# Shaping a helical minibinder against dihydrofolate reductase

The target is a bacterial dihydrofolate reductase: MRTGIRKVVLGLGISLDGYIARPDGAVDFLSMPKKHSGPLGENYSMGPLFATVDEAIMGRKTYEMGLKMGGGSLPRSNMAMYVFSRSQAPGERGGVTFVNGSPKSFVQKLQTRPGKNIWLMGGGELVREFLKEDLLDEFYIGVVPVLIGEGIPLFPSGFPQREFALLENKTYSKGMIALRYQRMRGNGRRKAK

The starting binder has 63 residues: MEKKEELIAAKLFYQRLFELAIYEYNQENPGDTEEFIKKFEKEFEKFEENFEKEWKKVEEEEE

Computed backbone of the complex, before any changes:
Amino acid sequence: MRTGIRKVVLGLGISLDGYIARPDGAVDFLSMPKKHSGPLGENYSMGPLFATVDEAIMGRKTYEMGLKMGGGSLPRSNMAMYVFSRSQAPGERGGVTFVNGSPKSFVQKLQTRPGKNIWLMGGGELVREFLKEDLLDEFYIGVVPVLIGEGIPLFPSGFPQREFALLENKTYSKGMIALRYQRMRGNGRRKAK
Amino acid sequence: MEKKEELIAAKLFYQRLFELAIYEYNQENPGDTEEFIKKFEKEFEKFEENFEKEWKKVEEEEE
Repeated sequence: MRTGIRKVVLGLGISLDGYIARPDGAVDFLSMPKKHSGPLGENYSMGPLFATVDEAIMGRKTYEMGLKMGGGSLPRSNMAMYVFSRSQAPGERGGVTFVNGSPKSFVQKLQTRPGKNIWLMGGGELVREFLKEDLLDEFYIGVVPVLIGEGIPLFPSGFPQREFALLENKTYSKGMIALRYQRMRGNGRRKAK
Repeated sequence: MEKKEELIAAKLFYQRLFELAIYEYNQENPGDTEEFIKKFEKEFEKFEENFEKEWKKVEEEEE
């Protein structure tokens, strides 16, 4: 049933006009300076997302490029991490687990067992596949209060309209807002908002 | 194009892992994360330098 089914969650920051990066790849507008933020000191963080997930999924190209840029290593964590690859043998290597086959099938397998939610880390090809198959259940979005005018959009075009219910909104220092949305799936009457 | 998208995805991926590492350390060591963050910021700066080098290569290949 819906209760107890692990959700697939995408967490990221965006500009107010919907971009995850500038055309030149800069993400400077997403950074929060380590400055005094006032008497309350509440700064935006990914902590609320991290508290709800215990497994992560990423694509091979993203993993390999991140490893290369990190000089052969990545920040370590207690999160169970899966890397999708058709060209690599399945198994544990370098602190991650390589898996093959379709991402949809693997996620469905994870959803049959108990645990916290499943974090879809990226990259863009894998995110597009999840969007195309309607596999994303929640968004955790940090909105930065800037317009950057152009850039790499979070959501590609070419999928049907989909509805989400607001689960939570929270304001942070410097005009940051965190939004949590849940995918509305149903085959009945529409509910009024 | 595709190479630039992969570089951006890798940067965001690394940044999220960096944030996760800080989060986990803070859960175990509340109120005492400053030195840990400083060490990790050095590693992230090295990552950003490598990103800029790869980005320049992709831009030059497009000429």

The binder's first helix lies along a largely hydrophobic site that includes the target's Ile20, Phe50, Met65, Leu74 and Met121. Its second helix covers the target's Gly25, Met69 and Pro75. All structures and outcomes here come from computation, not from measurement.

Each step mutates the parent, the best design so far. Mutated residues belong to the binder, and the residues they touch belong to the target.

## Glutamine in place of Glu19, aspartate in place of Glu54

Glu19 rests against Phe50, and Glu54 forms a salt bridge with Lys68. Does this variant lose affinity for the target?

Yes, predicted affinity is lost, and the parent stays. Gln19 adds contact with Leu40 and a hydrogen bond to the Pro39 backbone, but Asp54 only grazes Lys68. The shorter acid's lost salt bridge may outweigh those gains.

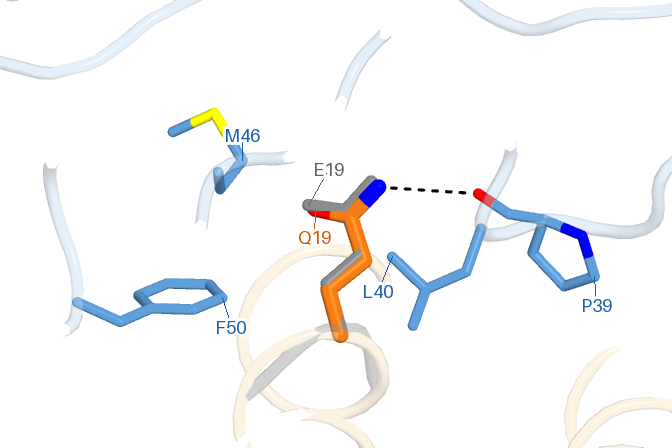
Glutamine in place of Glu19 near target Pro39, Leu40 and Phe50, with the old side chain gray, the new one orange and target residues blue. These views use one predicted model apiece and draw its polar contacts as dashes; the description keeps to bonds found in a majority of the models.

## Methionine in place of Phe13, arginine in place of Glu43

Phe13 sits among Met58, Thr62, Tyr63, Gly66, Leu74 and Met121, while Glu43 has no lasting partner. What's the verdict?

Favourable: modelled binding improves, and this becomes the parent. Met13 keeps those neighbours except Gly66, and Arg43 hydrogen-bonds to Ser73 and the Leu74 backbone. A more flexible pocket residue, the new bonds, or both could be responsible.

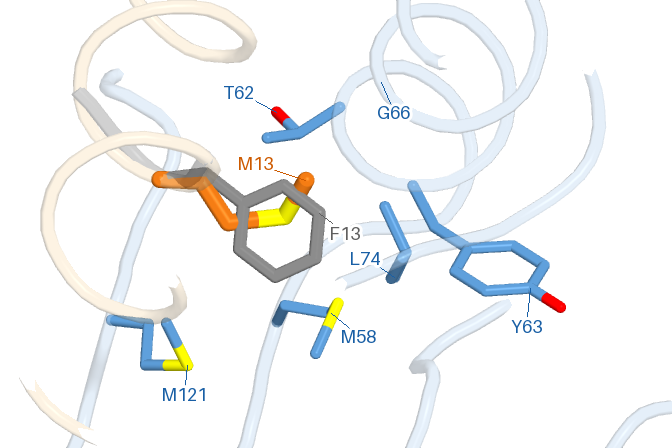
Methionine in place of Phe13 among target Met58, Tyr63, Leu74 and Met121.

## Lysine in place of Glu5, leucine in place of Glu54

Glu5 brushes Arg128, while Glu54 touches Met69 and pairs with Lys68. Do these mutations hurt binding?

Yes, they are predicted to hurt, and both are dropped. Lys5 finds no stable partner, and Leu54 keeps its neighbours but cannot form the salt bridge. Removing acids beside the target's positive charges is the likely cost.

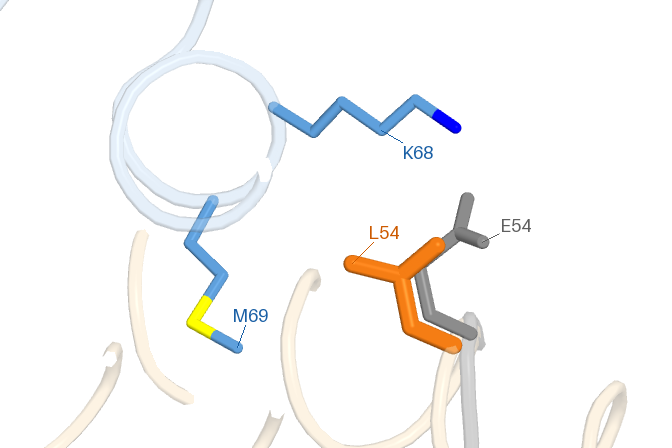
Leucine in place of Glu54 beside target Lys68 and Met69.

## Glutamine in place of Ile8, tyrosine in place of Ala9

Ile8 contacts Gly25 and Ile152, and Ala9 just reaches Thr62 and Gly123. Does this pair make a better binder?

No, its predicted binding is about the same, so the parent stands. Gln8 adds Ala21, and Tyr9 spreads over Ile20, Gly122 to Gly124, and Val127. The extra contact brings no evident benefit.

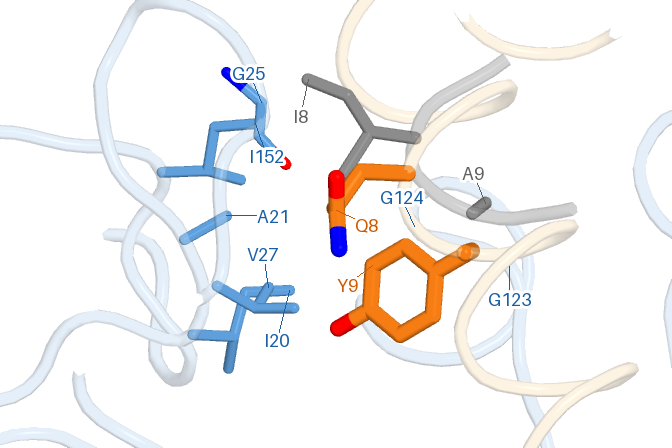
Glutamine in place of Ile8 and tyrosine in place of Ala9 near target Ile20, Ala21, Gly123 and Ile152.

## Aspartate in place of Ala10, methionine in place of Lys11

Ala10 lies against Met65, while Lys11 skims Gly25, Ala26, Val27 and Met69. Which way does affinity shift?

Downward, and sharply, in the prediction. The variant is discarded, and it cannot be placed reliably enough to read its contacts. A charge pressed against hydrophobic Met65 is a plausible cause, though Met11 may contribute.

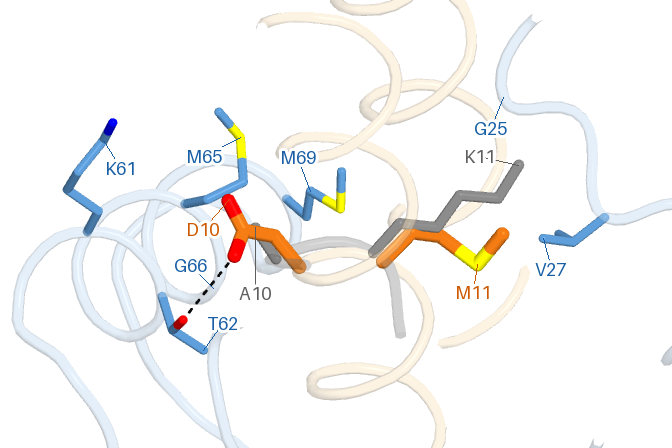
Aspartate in place of Ala10 and methionine in place of Lys11, with target Val27, Met65 and Met69.

## Tyrosine in place of Arg16, tryptophan in place of Glu24

Arg16 touches Met46 and Trp119. Glu24 meets Ser77 and hydrogen-bonds to the Asn78 backbone. Would you expect these mutations to destabilise the complex?

Yes, the modelled complex is less stable, and neither is kept. Tyr16 adds the target's Leu12 and a bond to the Gly13 backbone, while Trp24 loses the Asn78 bond. That loss, or the bulk of either ring, may be to blame.

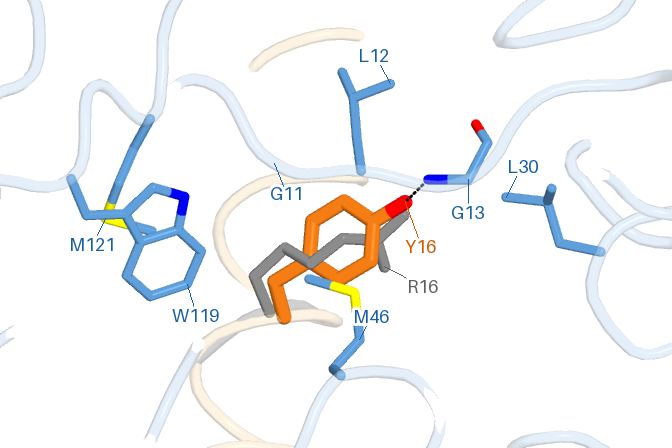
Tyrosine in place of Arg16 near target Leu12, Gly13, Met46 and Trp119.

## Leucine in place of Ile8, phenylalanine in place of Leu20

Ile8 sits on Gly25 and Ile152, and Leu20 on Phe50, Ser77 and Met79. Does this variant lose affinity?

No, predicted affinity is preserved, and the parent remains. Leu8 trades Gly25 for Ile20 and Ala21, and Phe20 also reaches Trp119. Losses elsewhere, including binder Met13's contact with target Tyr63, may offset these gains.

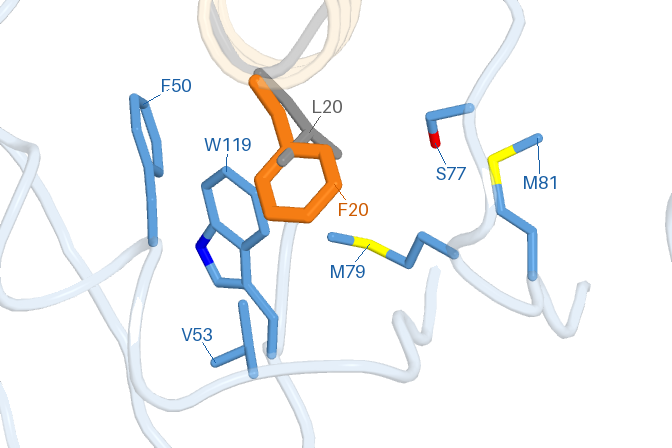
Phenylalanine in place of Leu20 among target Phe50, Ser77, Met79 and Trp119.

## Valine in place of Ile8, alanine in place of Ile37

This step trims Ile8, beside Gly25 and Ile152, and Ile37, which has no regular target contact. What's the verdict?

Neutral: computed binding is essentially unchanged, and neither mutation is carried forward. Val8 holds both neighbours and adds Ala21, while Ala37 stays off the interface. Position 8 appears tolerant.

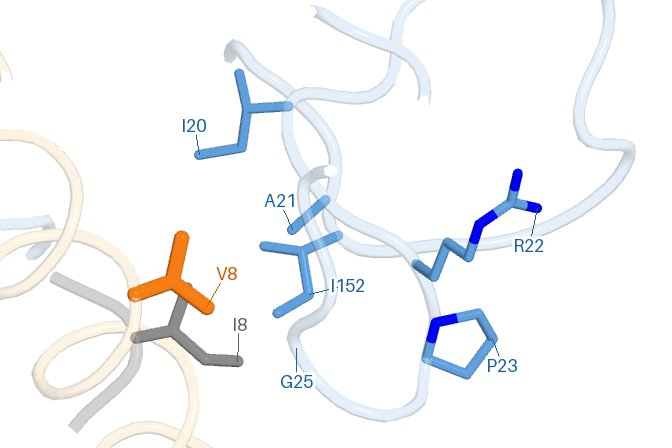
Valine in place of Ile8 near target Ala21, Gly25 and Ile152.

## Tyrosine in place of Leu17, glycine in place of Leu20

Leu17 nestles among Leu74, Pro75, Met81 and Met121. One turn along, Leu20 meets Phe50, Ser77 and Met79. Does this pair hurt binding?

Yes, predicted binding suffers badly, leaving no trustworthy bound structure, and the parent stays. Tyrosine may crowd a hydrophobic pocket, while glycine removes a side chain and tends to loosen helices. Either could suffice.

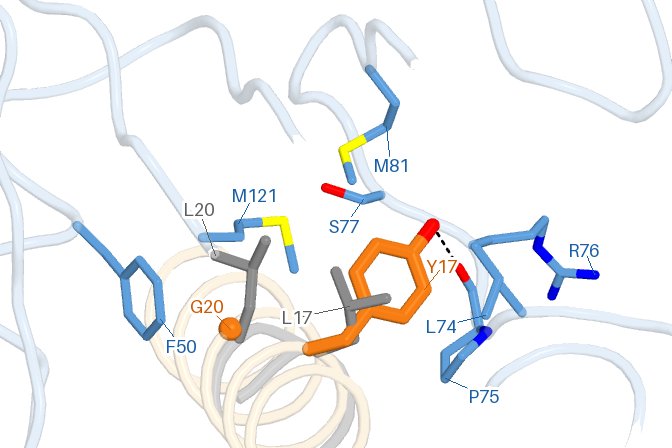
Tyrosine in place of Leu17 and glycine in place of Leu20, with target Phe50, Leu74, Pro75 and Met81.

## Isoleucine in place of Leu7, arginine in place of Ala10

Both original residues lean on Met65, and Leu7 also touches Met69. Does this make a better binder?

No, it is predicted to be a far worse one and is set aside. Its placement on the target is uncertain. Arginine may not fit alanine's space, and isoleucine's branch near the backbone may disturb packing against the methionines.

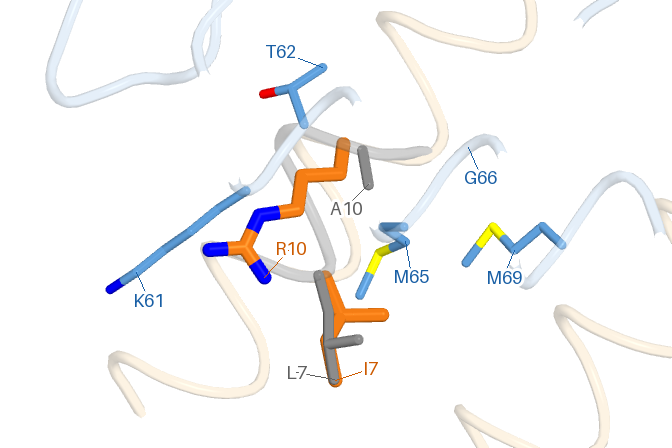
Isoleucine in place of Leu7 and arginine in place of Ala10, with target Met65 and Met69.

## Isoleucine in place of Leu12, methionine in place of Phe40

The binder's Leu12 contacts Ile20, and its Phe40 covers Pro75. In which direction does affinity move?

Neither: expected affinity is about the same, and the parent is retained. Each replacement keeps its partner, suggesting that other hydrophobic shapes can serve here.

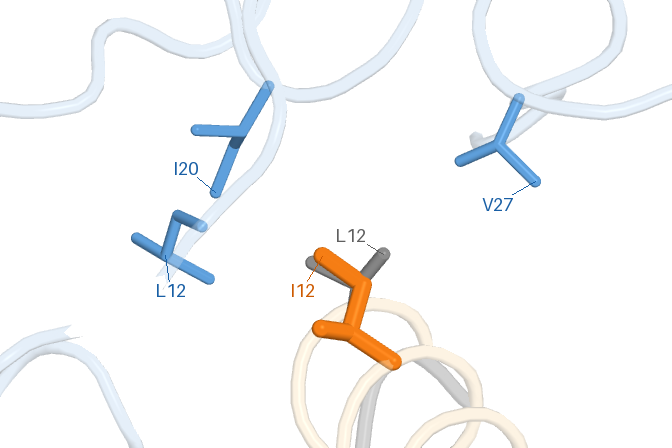
Isoleucine in place of binder Leu12 near the target's Leu12, Ile20 and Val27.

## Leucine in place of Glu6, glutamine in place of Arg16

Glu6 forms a salt bridge with Lys61, and Arg16 lies against Met46 and Trp119. Would you expect this step to destabilise the complex?

No, the complex is predicted to be stabilised, and this becomes the parent. Leu6 gives up the salt bridge but contacts Lys61, Thr62 and Met65. Gln16 keeps both neighbours and hydrogen-bonds to the Gly11 backbone. Broader hydrophobic packing and a compact polar side chain may both help, but their effects cannot be separated.

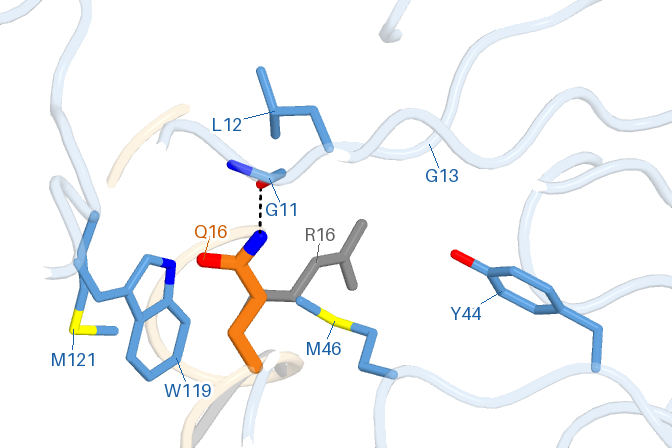
Glutamine in place of Arg16 near target Gly11, Met46 and Trp119.

## Serine in place of Thr33, glutamine in place of Glu63

Neither Thr33, in the second helix, nor the terminal Glu63 keeps contact with the target. Does this variant lose affinity?

No, computed affinity is preserved, and the parent stands. The replacements also stay clear of the target, which probably explains it.

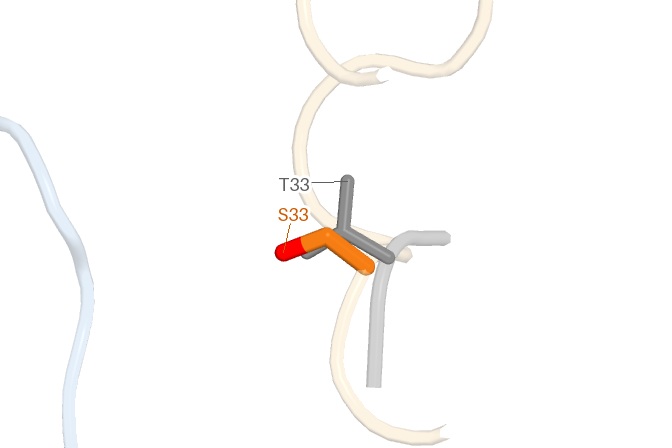
Serine in place of Thr33, with no target residue near enough to draw.

## Valine in place of Leu7, arginine in place of Lys46

Leu7 spans Met65 and Met69, while Lys46 only brushes Met69. What's the verdict?

Strongly unfavourable: predicted binding is much weaker, and both are dropped. Val7 no longer reaches Met69, Arg46 remains peripheral, and binder Ile8, Lys11 and Met13 each lose contact with a neighbour. Valine is the likelier culprit, since it branches near the backbone like the isoleucine tried earlier, though neither is tested alone.

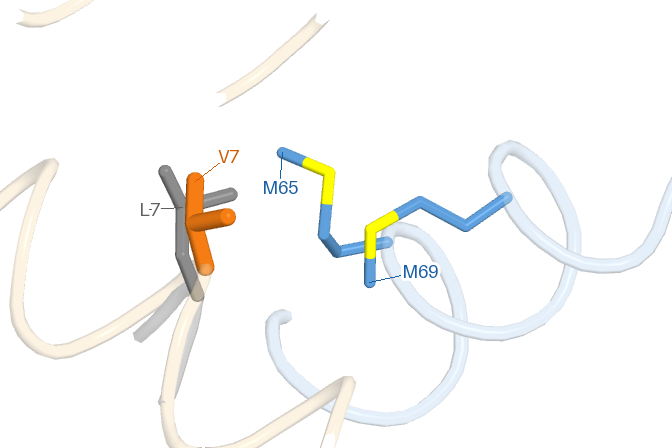
Valine in place of Leu7 beside target Met65 and Met69.

## Isoleucine in place of Leu12, serine in place of Ala21

The binder's Leu12 now touches Ile20 and Val27, and its Ala21 grazes Pro75 and Arg76. Do these mutations hurt binding?

No, modelled binding is essentially unchanged, and the parent stays. Ile12 loses Val27, while Ser21 hydrogen-bonds to the Arg76 backbone. The effects may cancel, or both may be small.

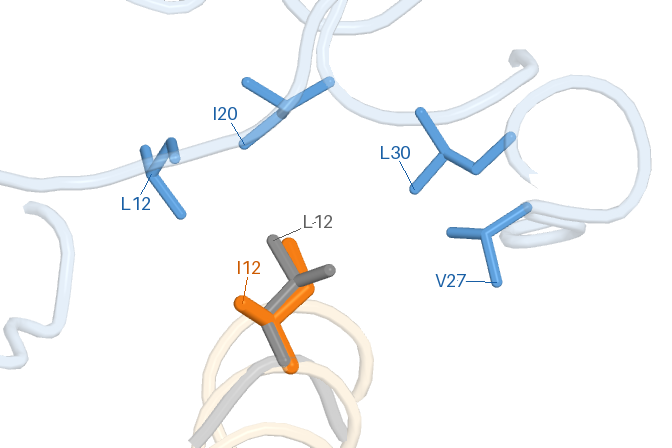
Isoleucine in place of binder Leu12 near target Ile20, Val27 and Leu30.

## What this target wants from a binder

The best design carries Leu6, Met13, Gln16 and Arg43, and is predicted to bind far better than the start, with a confidently modelled interface: MEKKELLIAAKLMYQQLFELAIYEYNQENPGDTEEFIKKFEKRFEKFEENFEKEWKKVEEEEE

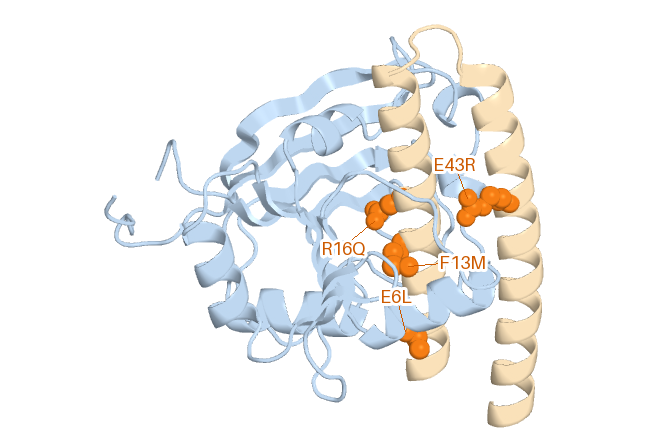
The final complex, with the target pale blue, the binder pale orange and the side chains that differ from the start as orange spheres.

The predictions favour a hydrophobic face on the first helix. Binder Leu6, Leu7 and a small Ala10 surround target Met65, Met13 and Leu17 meet target Leu74 and Met121, and leucine or phenylalanine at position 20 covers target Phe50. From the second helix, Phe47 and Phe51 lie on target Met69, though neither is varied.

They also favour well-placed polar groups: binder Gln16 and Glu24 bonding to the target backbone, and Glu54 pairing with target Lys68. Arg43 arrives with Met13, but its hydrogen bonds do not persist in the final model, so its contribution is uncertain.

Binder positions 8, 12 and 40 accept the replacements tried, without predicted gain. Because every mutation comes with a partner, the warnings are inferences. The predictions lean against valine or isoleucine at 7, a charged residue at 10, tyrosine at 17 with glycine at 20, aromatic rings at both 16 and 24, and losing the salt bridge at 54.